# Substitutions in a minibinder against an Oceanobacillus transglycosylase

The starting design was a helical, 64-residue minibinder modelled against a transglycosylase from Oceanobacillus, possibly a single domain of that protein. All structures and binding outcomes were computed, not measured.

Target sequence: MQVTCNDCFCEFETELKKKVLKNQIHKYYFTCPDCQHEYVSYYTDAKMRRDIKRNMKKRKQHGQAKTIEESRRLLAEIKMNDKLLNKDKDALKKRMQEETLT

Starting design: SYSIEESKKMMAIVQYNLEYLEDESIDDIGFELIEAEIRAKIPNPELAEEGIELFRRRVAELKS

Co-folded model of the target and the binder:
């Protein structure tokens, strides 16, 4: 898919790259081929990756639910966990950006 | 072409949902819920469909 660079305005095909950083942090980003600007999508740490795995197990359990009540409860838990993970994602991204601005 | 900010958001949703699938056993309903999440969170429908296609391709790669 094609995106427009914010810095040089070239259009380029995106490819998400992963880089392993210190403290088990993973960085997901893509790079403009013309100006080499990095666009970070998000970061994860080891705790977030464990929480994502646990929430995906709840998605699997939701697909196996035998009653409507169980299905609704599992979906509510999944949505709550997604909200908490989004908050953690935003907080880690903010922290990593502040550390690179020094 | 798409904006950088929309593309970042789409890529995050897709990759988040891939982190667990190494051992996959998500059924068709589980996949539909993830695809519905992509459509719900990505306002541009063309970009949402590209995200769903990317998700499906990456799942197929994990299973091969």
């Amino acid at each position: 898919m094609q995106v427009t660079c914010n810095d040089c305005f070239c259009e380029f095909e995106t490819e998400l790259k992963k880089k392993v950083l210190k403290n088990q942090i993973h960085k997901y980003y893509f790079t403009c081929p013309d100006c080499q600007h990095e666009y970070v999508s998000y970061y994860t740490d080891a705790k977030m990756r464990r929480d994502i795995k646990r929430n995906m197990k709840k998605r699997k359990q939701h697909g196996q639910a035998k009653t409507i009540e169980e299905s609704r409860r599992l979906l509510a838990e999944i949505k709550m966990n997604d909200k908490l993970l989004n908050k953690d994602k935003d907080a880690l991204k903010k922290r990593m950006q502040e550390e690179t601005l020094t | 072409s798409y904006s950088i900010e929309e593309s970042k958001k789409m890529m995050a949703i897709v990759q988040y949902n891939l982190e667990y699938l190494e051992d996959e056993s998500i059924d068709d309903i589980g996949f539909e819920l993830i695809e519905a999440e992509i459509r719900a969170k990505i306002p541009n429908p063309e970009l949402a469909e590209e995200g769903i296609e990317l998700f499906r391709r990456r799942v197929a790669e994990l299973k091969s």

The binder's N-terminus lay along a target strand, with Y2 forming backbone hydrogen bonds to target Q2 and T4. Its first helix crossed target strand residues F30, Y39 and Y42, then reached target helix residues I52 and M56. Its second helix approached target R59 and H62.

Each mutant was compared with the parent sequence, meaning the best design up to that point. Residues belong to the binder unless assigned to the target.

## 1. Y16F

The Y16F mutant was predicted to bind about as tightly as the parent sequence, which was retained. In the first helix, Y16 had packed against target I52, and phenylalanine also reached target Y42, M48, L85 and K89. The hydroxyl appeared dispensable, and the wider contact brought no evident benefit.

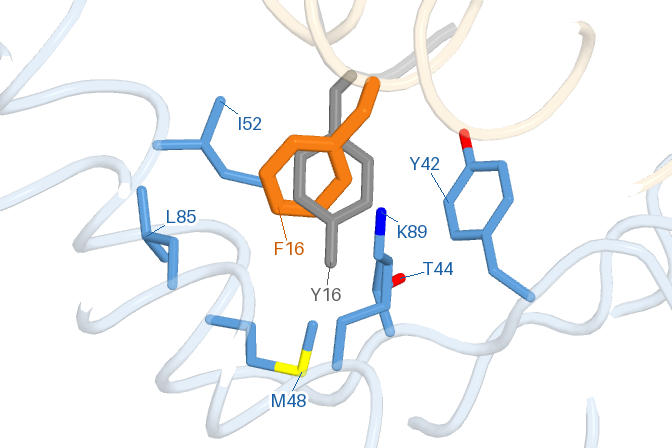
Y16F beside target Y42, I52, L85 and K89, with the old side chain gray, the new one orange and target residues blue. Only one of the repeated predictions is pictured each time, with dashes for its possible hydrogen bonds; the discussion ignores those that don't recur across predictions.

## 2. K8L

For K8L, the prediction was enhanced binding, and this mutant became the parent sequence. Both residues, in the first helix, packed against target F30, Y39, V40 and S41 and made a backbone hydrogen bond to the serine. Leucine probably suited this largely hydrophobic patch better, and it removed a positive charge near target K93.

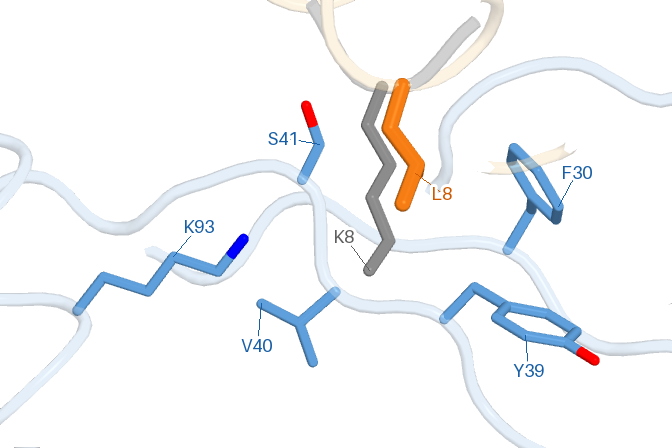
K8L with target F30, Y39, V40, S41 and K93.

## 3. M11L

With M11L, the target was expected to be held about equally tightly, so the substitution was set aside. Leucine kept the first helix in contact with target M1, L16 and F30 but lost methionine's contact with target T14. Either hydrophobic side chain apparently sufficed.

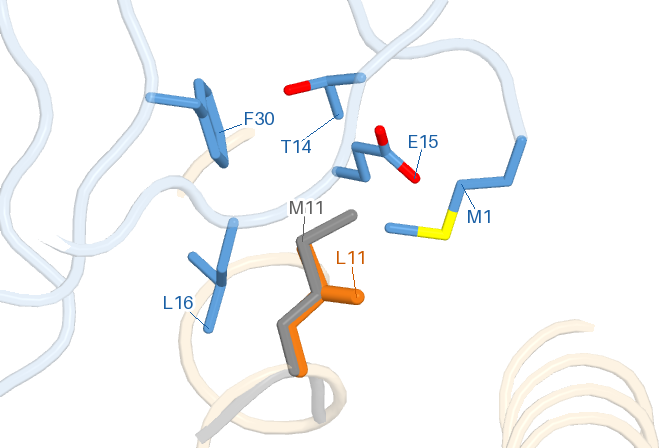
M11L with target M1, T14, L16 and F30.

## 4. D27Q

The modelled D27Q complex was about as tight as that of the parent sequence, which remained in place. Loop residue D27 had only grazed target K60, G63 and Q64, and glutamine found no lasting partner, suggesting that the position contributed little.

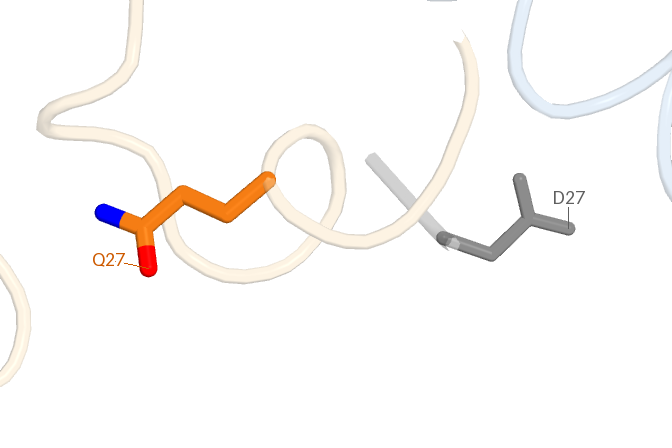
D27Q, with the old binder laid onto the new pose and no target residue near enough to draw.

## 5. S1Y+Y2N+Q15M

For S1Y+Y2N+Q15M, the prediction was greatly reduced binding, and the mutant was discarded. S1 had hydrogen-bonded to target T4 and Y2 had paired with the target strand, whereas neither replacement kept steady contact. Neighboring I4 also lost target T4, C5 and N6. In the first helix, M15 retained target L16 and Y42 but lost target Y28. Release of the N-terminus was a plausible cause, although no substitution was isolated.

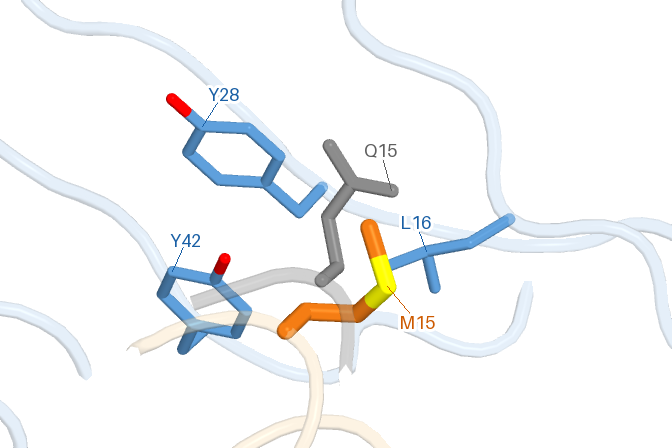
Q15M with target L16, Y28 and Y42.

## 6. E24D

With E24D, the predicted hold on the target was essentially unchanged, and the parent sequence was kept. Loop residue E24 had rested against target K53 and K57, which the shorter aspartate no longer touched consistently. These contacts seemed expendable.

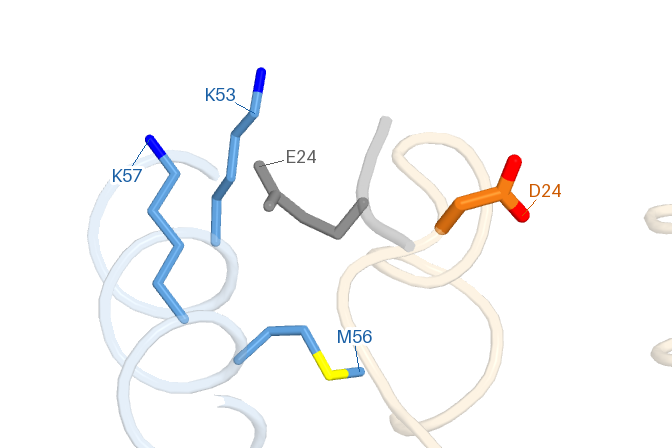
E24D with target K53, M56 and K57.

## 7. Y16E

The Y16E mutant was predicted to bind more tightly than the parent sequence and replaced it. Tyrosine had packed against target Y42, I52 and L85. Glutamate kept the first two and formed a salt bridge with target K89. Since phenylalanine had reached the same lysine without benefit, charge pairing was the likely source of the gain.

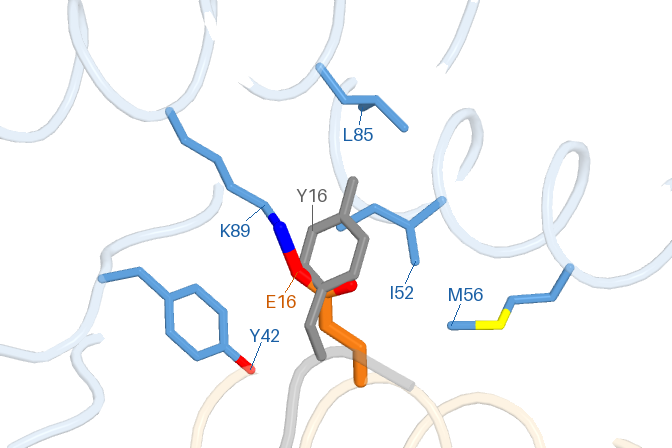
Y16E with target Y42, I52, L85 and K89.

## 8. M11L+L33F+I34V+E50D

For M11L+L33F+I34V+E50D, the prediction was stronger binding, and all four substitutions were carried forward. In the second helix, L33 had touched target G63, and phenylalanine added packing against target R59. L11 kept target M1, L16 and F30 while losing target T14 and E15. Neither residue at position 34 made steady contact, and shortening E50 in the third helix removed its contact with target M1. M11L alone had been neutral earlier, and the new ring was a possible contributor, but the gain could not be assigned to one change.

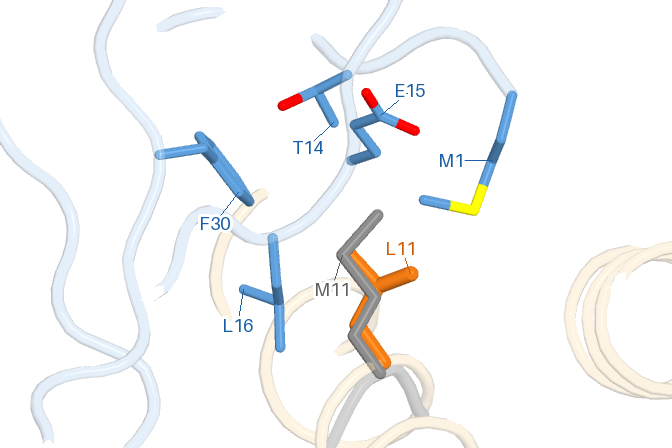
M11L with target M1, T14, E15, L16 and F30.

## 9. A12G+Q15E+G30A

With A12G+Q15E+G30A, the target was expected to be held more tightly, and the mutant became the parent sequence. Glycine largely gave up alanine's packing against target Y42. E15 also lost that contact while keeping target L16 and Y28. Position 30, in the second helix, had no steady target contact before or after. Elsewhere, Y20 gained target R49 and I52 while losing target K57, and L21 gained target M56. The first helix may have settled differently, though the individual contributions were unresolved.

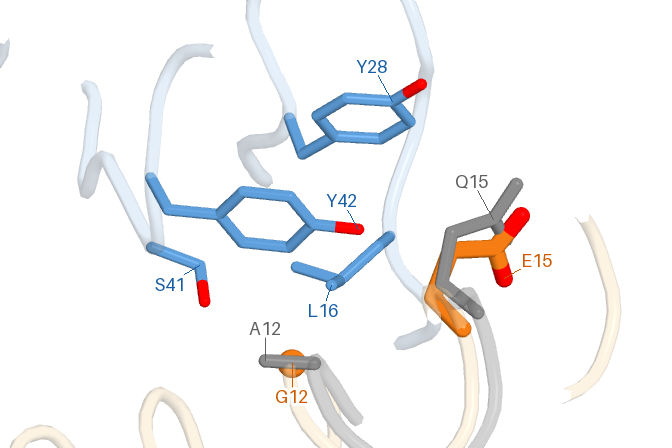
Q15E and A12G with target L16, Y28, S41 and Y42.

## 10. E15I

The E15I mutant was predicted to bind less tightly than the parent sequence and was dropped. Both side chains packed against target L16 and Y28, so local contacts did not explain the decline. Isoleucine's branching near the backbone may have suited the helix less well.

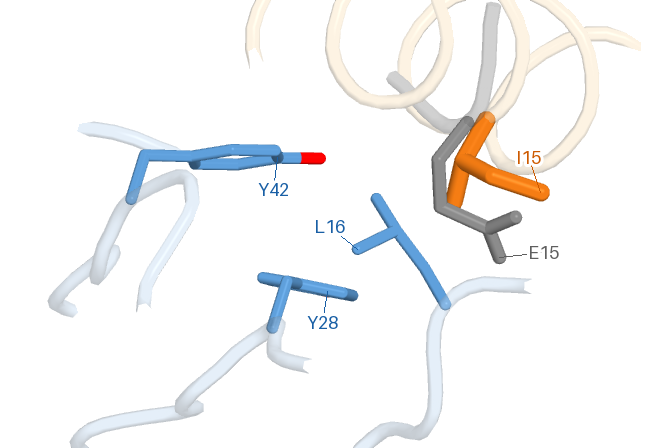
E15I with target L16, Y28 and Y42.

## 11. E22D

For E22D, the prediction was no appreciable effect on binding, leaving the parent sequence in place. Loop residue E22 had only brushed target K53, and aspartate had no persistent contact, so there was probably little to lose.

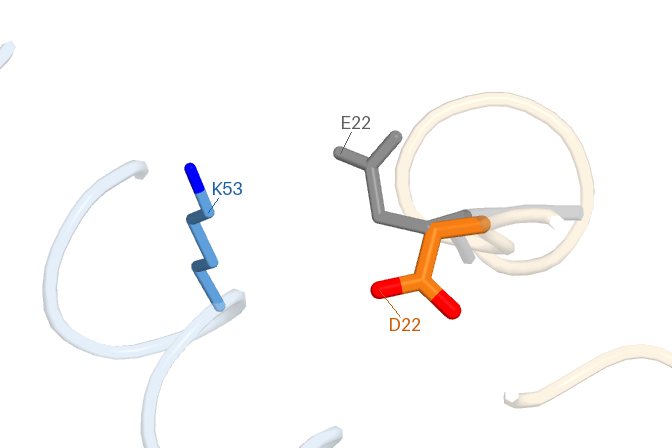
E22D with target K53.

## 12. Y20F

With Y20F, the target was expected to be held about as firmly, and tyrosine was retained. Both rings, at the end of the first helix, packed against target R49, I52, K53 and M56. The hydroxyl appeared unnecessary.

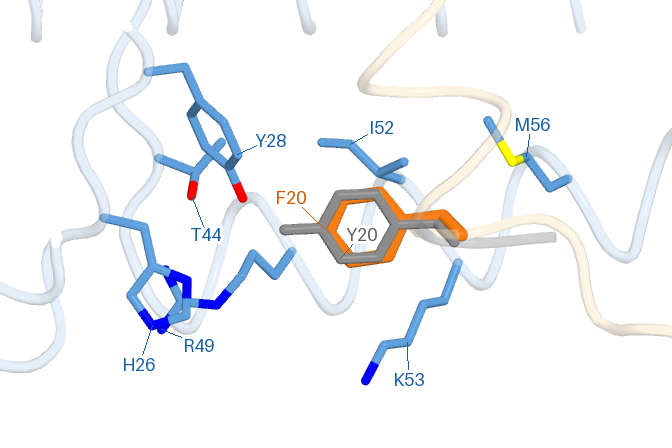
Y20F with target R49, I52, K53 and M56.

## 13. M10F

The M10F mutant was predicted to bind far less tightly than the parent sequence and was rejected. Both residues, in the first helix, touched target M1, which left the loss unexplained locally. Farther away, N17 lost its hydrogen bond to target R59, F33 lost target L75 and I78, and E37 came near the like-charged target D82. The rigid ring may have shifted the binder's pose.

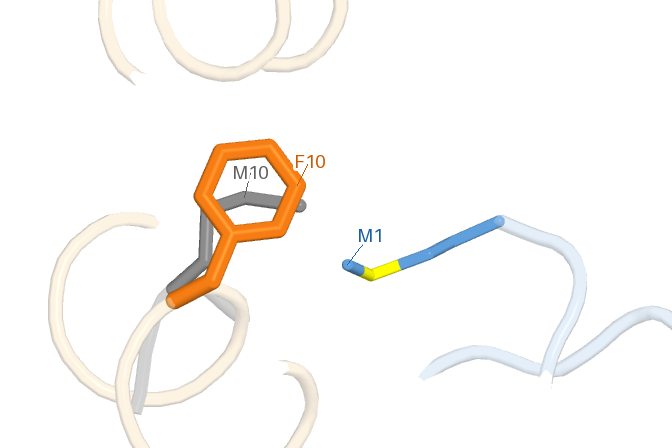
M10F with target M1.

## 14. I4L+E5S+E19R

For I4L+E5S+E19R, the prediction was reduced binding, and none of these first-helix substitutions was kept. Leucine lost isoleucine's contacts with target T4 and C5, and S1 lost its hydrogen bond to target T4. Neither residue at position 5 engaged the target. E19 had formed a salt bridge with target K18 and a hydrogen bond with target Y28. Arginine lost both and placed a positive charge beside the lysine. Poorer packing, repulsion or both could have been responsible.

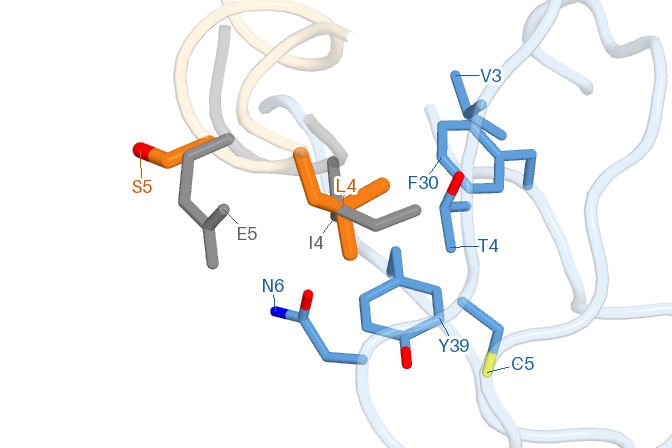
I4L and E5S with target V3, T4, C5, N6, F30 and Y39.

## 15. F33E

With F33E, the target was expected to be held more weakly, so phenylalanine stayed. The ring had packed against target R59, L75 and I78, whereas glutamate made only a hydrogen bond to target H62. That bond apparently did not compensate for the lost packing.

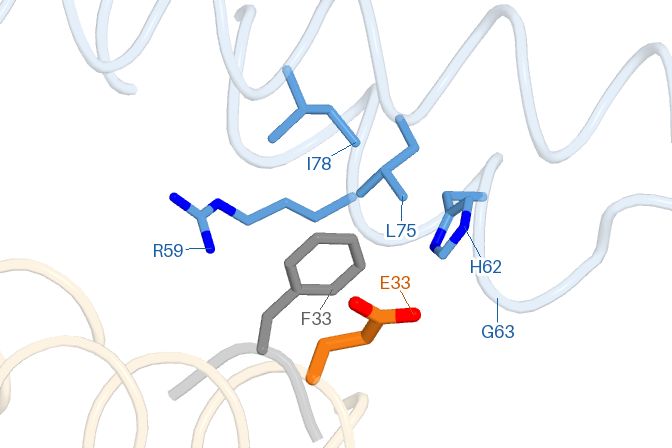
F33E with target R59, H62, L75 and I78.

## 16. L8N

The modelled L8N complex was less tight than that of the parent sequence, which was retained. Asparagine kept target F30 and S41 and hydrogen-bonded to the backbone of target V40, but lost leucine's packing against target Y39 and V40. Together with K8L, this suggested a preference for a nonpolar side chain.

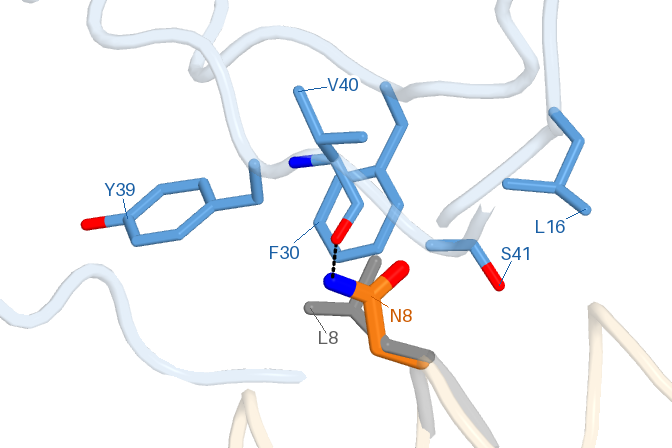
L8N with target F30, Y39, V40 and S41.

## 17. F33Y

For F33Y, the prediction was roughly unchanged binding, and the substitution was not adopted. Tyrosine lost target L75 and I78 and hydrogen-bonded to target H62, as glutamate had, but it still packed against target R59. An aromatic ring against that arginine may therefore have been the important feature.

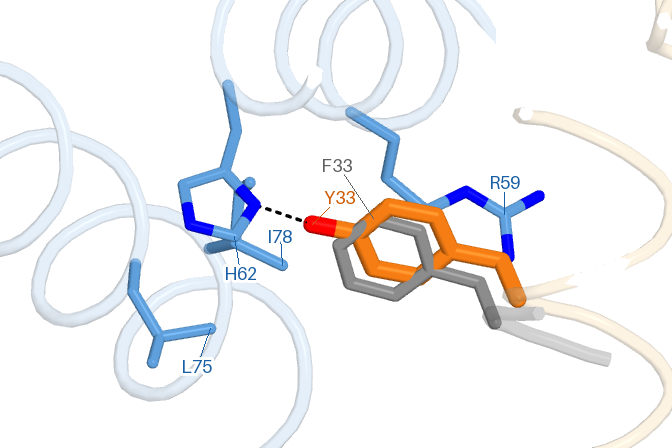
F33Y with target R59, H62, L75 and I78.

## Final design and target preferences

The best design was mutant 9, carrying K8L+M11L+A12G+Q15E+Y16E+G30A+L33F+I34V+E50D. It was predicted to bind far better than the starting design, with a confidently modelled interface.

Final design: SYSIEESLKMLGIVEENLEYLEDESIDDIAFEFVEAEIRAKIPNPELAEDGIELFRRRVAELKS

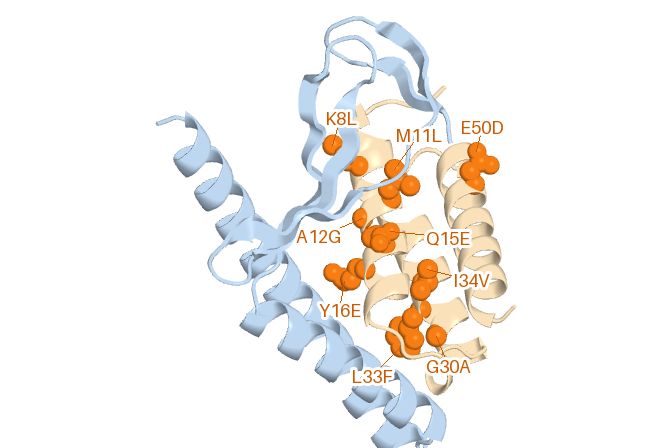
The final complex, with the target pale blue, the binder pale orange and side chains that differ from the start as orange spheres.

The predictions favored leucine at position 8 against target F30 and Y39, glutamate at 16 paired with target K89, and an aromatic ring at 33 against target R59. Methionine or leucine served at 11, and either tyrosine or phenylalanine at 20. Evidence from combined substitutions also supported keeping S1, Y2 and I4 along the target's first strand and E19 beside target K18.

The predictions disfavored lysine or asparagine at 8, phenylalanine in place of M10, isoleucine in place of E15, and glutamate at 33. Loop positions 22, 24 and 27 tolerated the conservative changes tried. Overall, the modelled interface called for nonpolar packing on the target's strands, acidic partners for target K18 and K89, and aromatic contacts with its helices.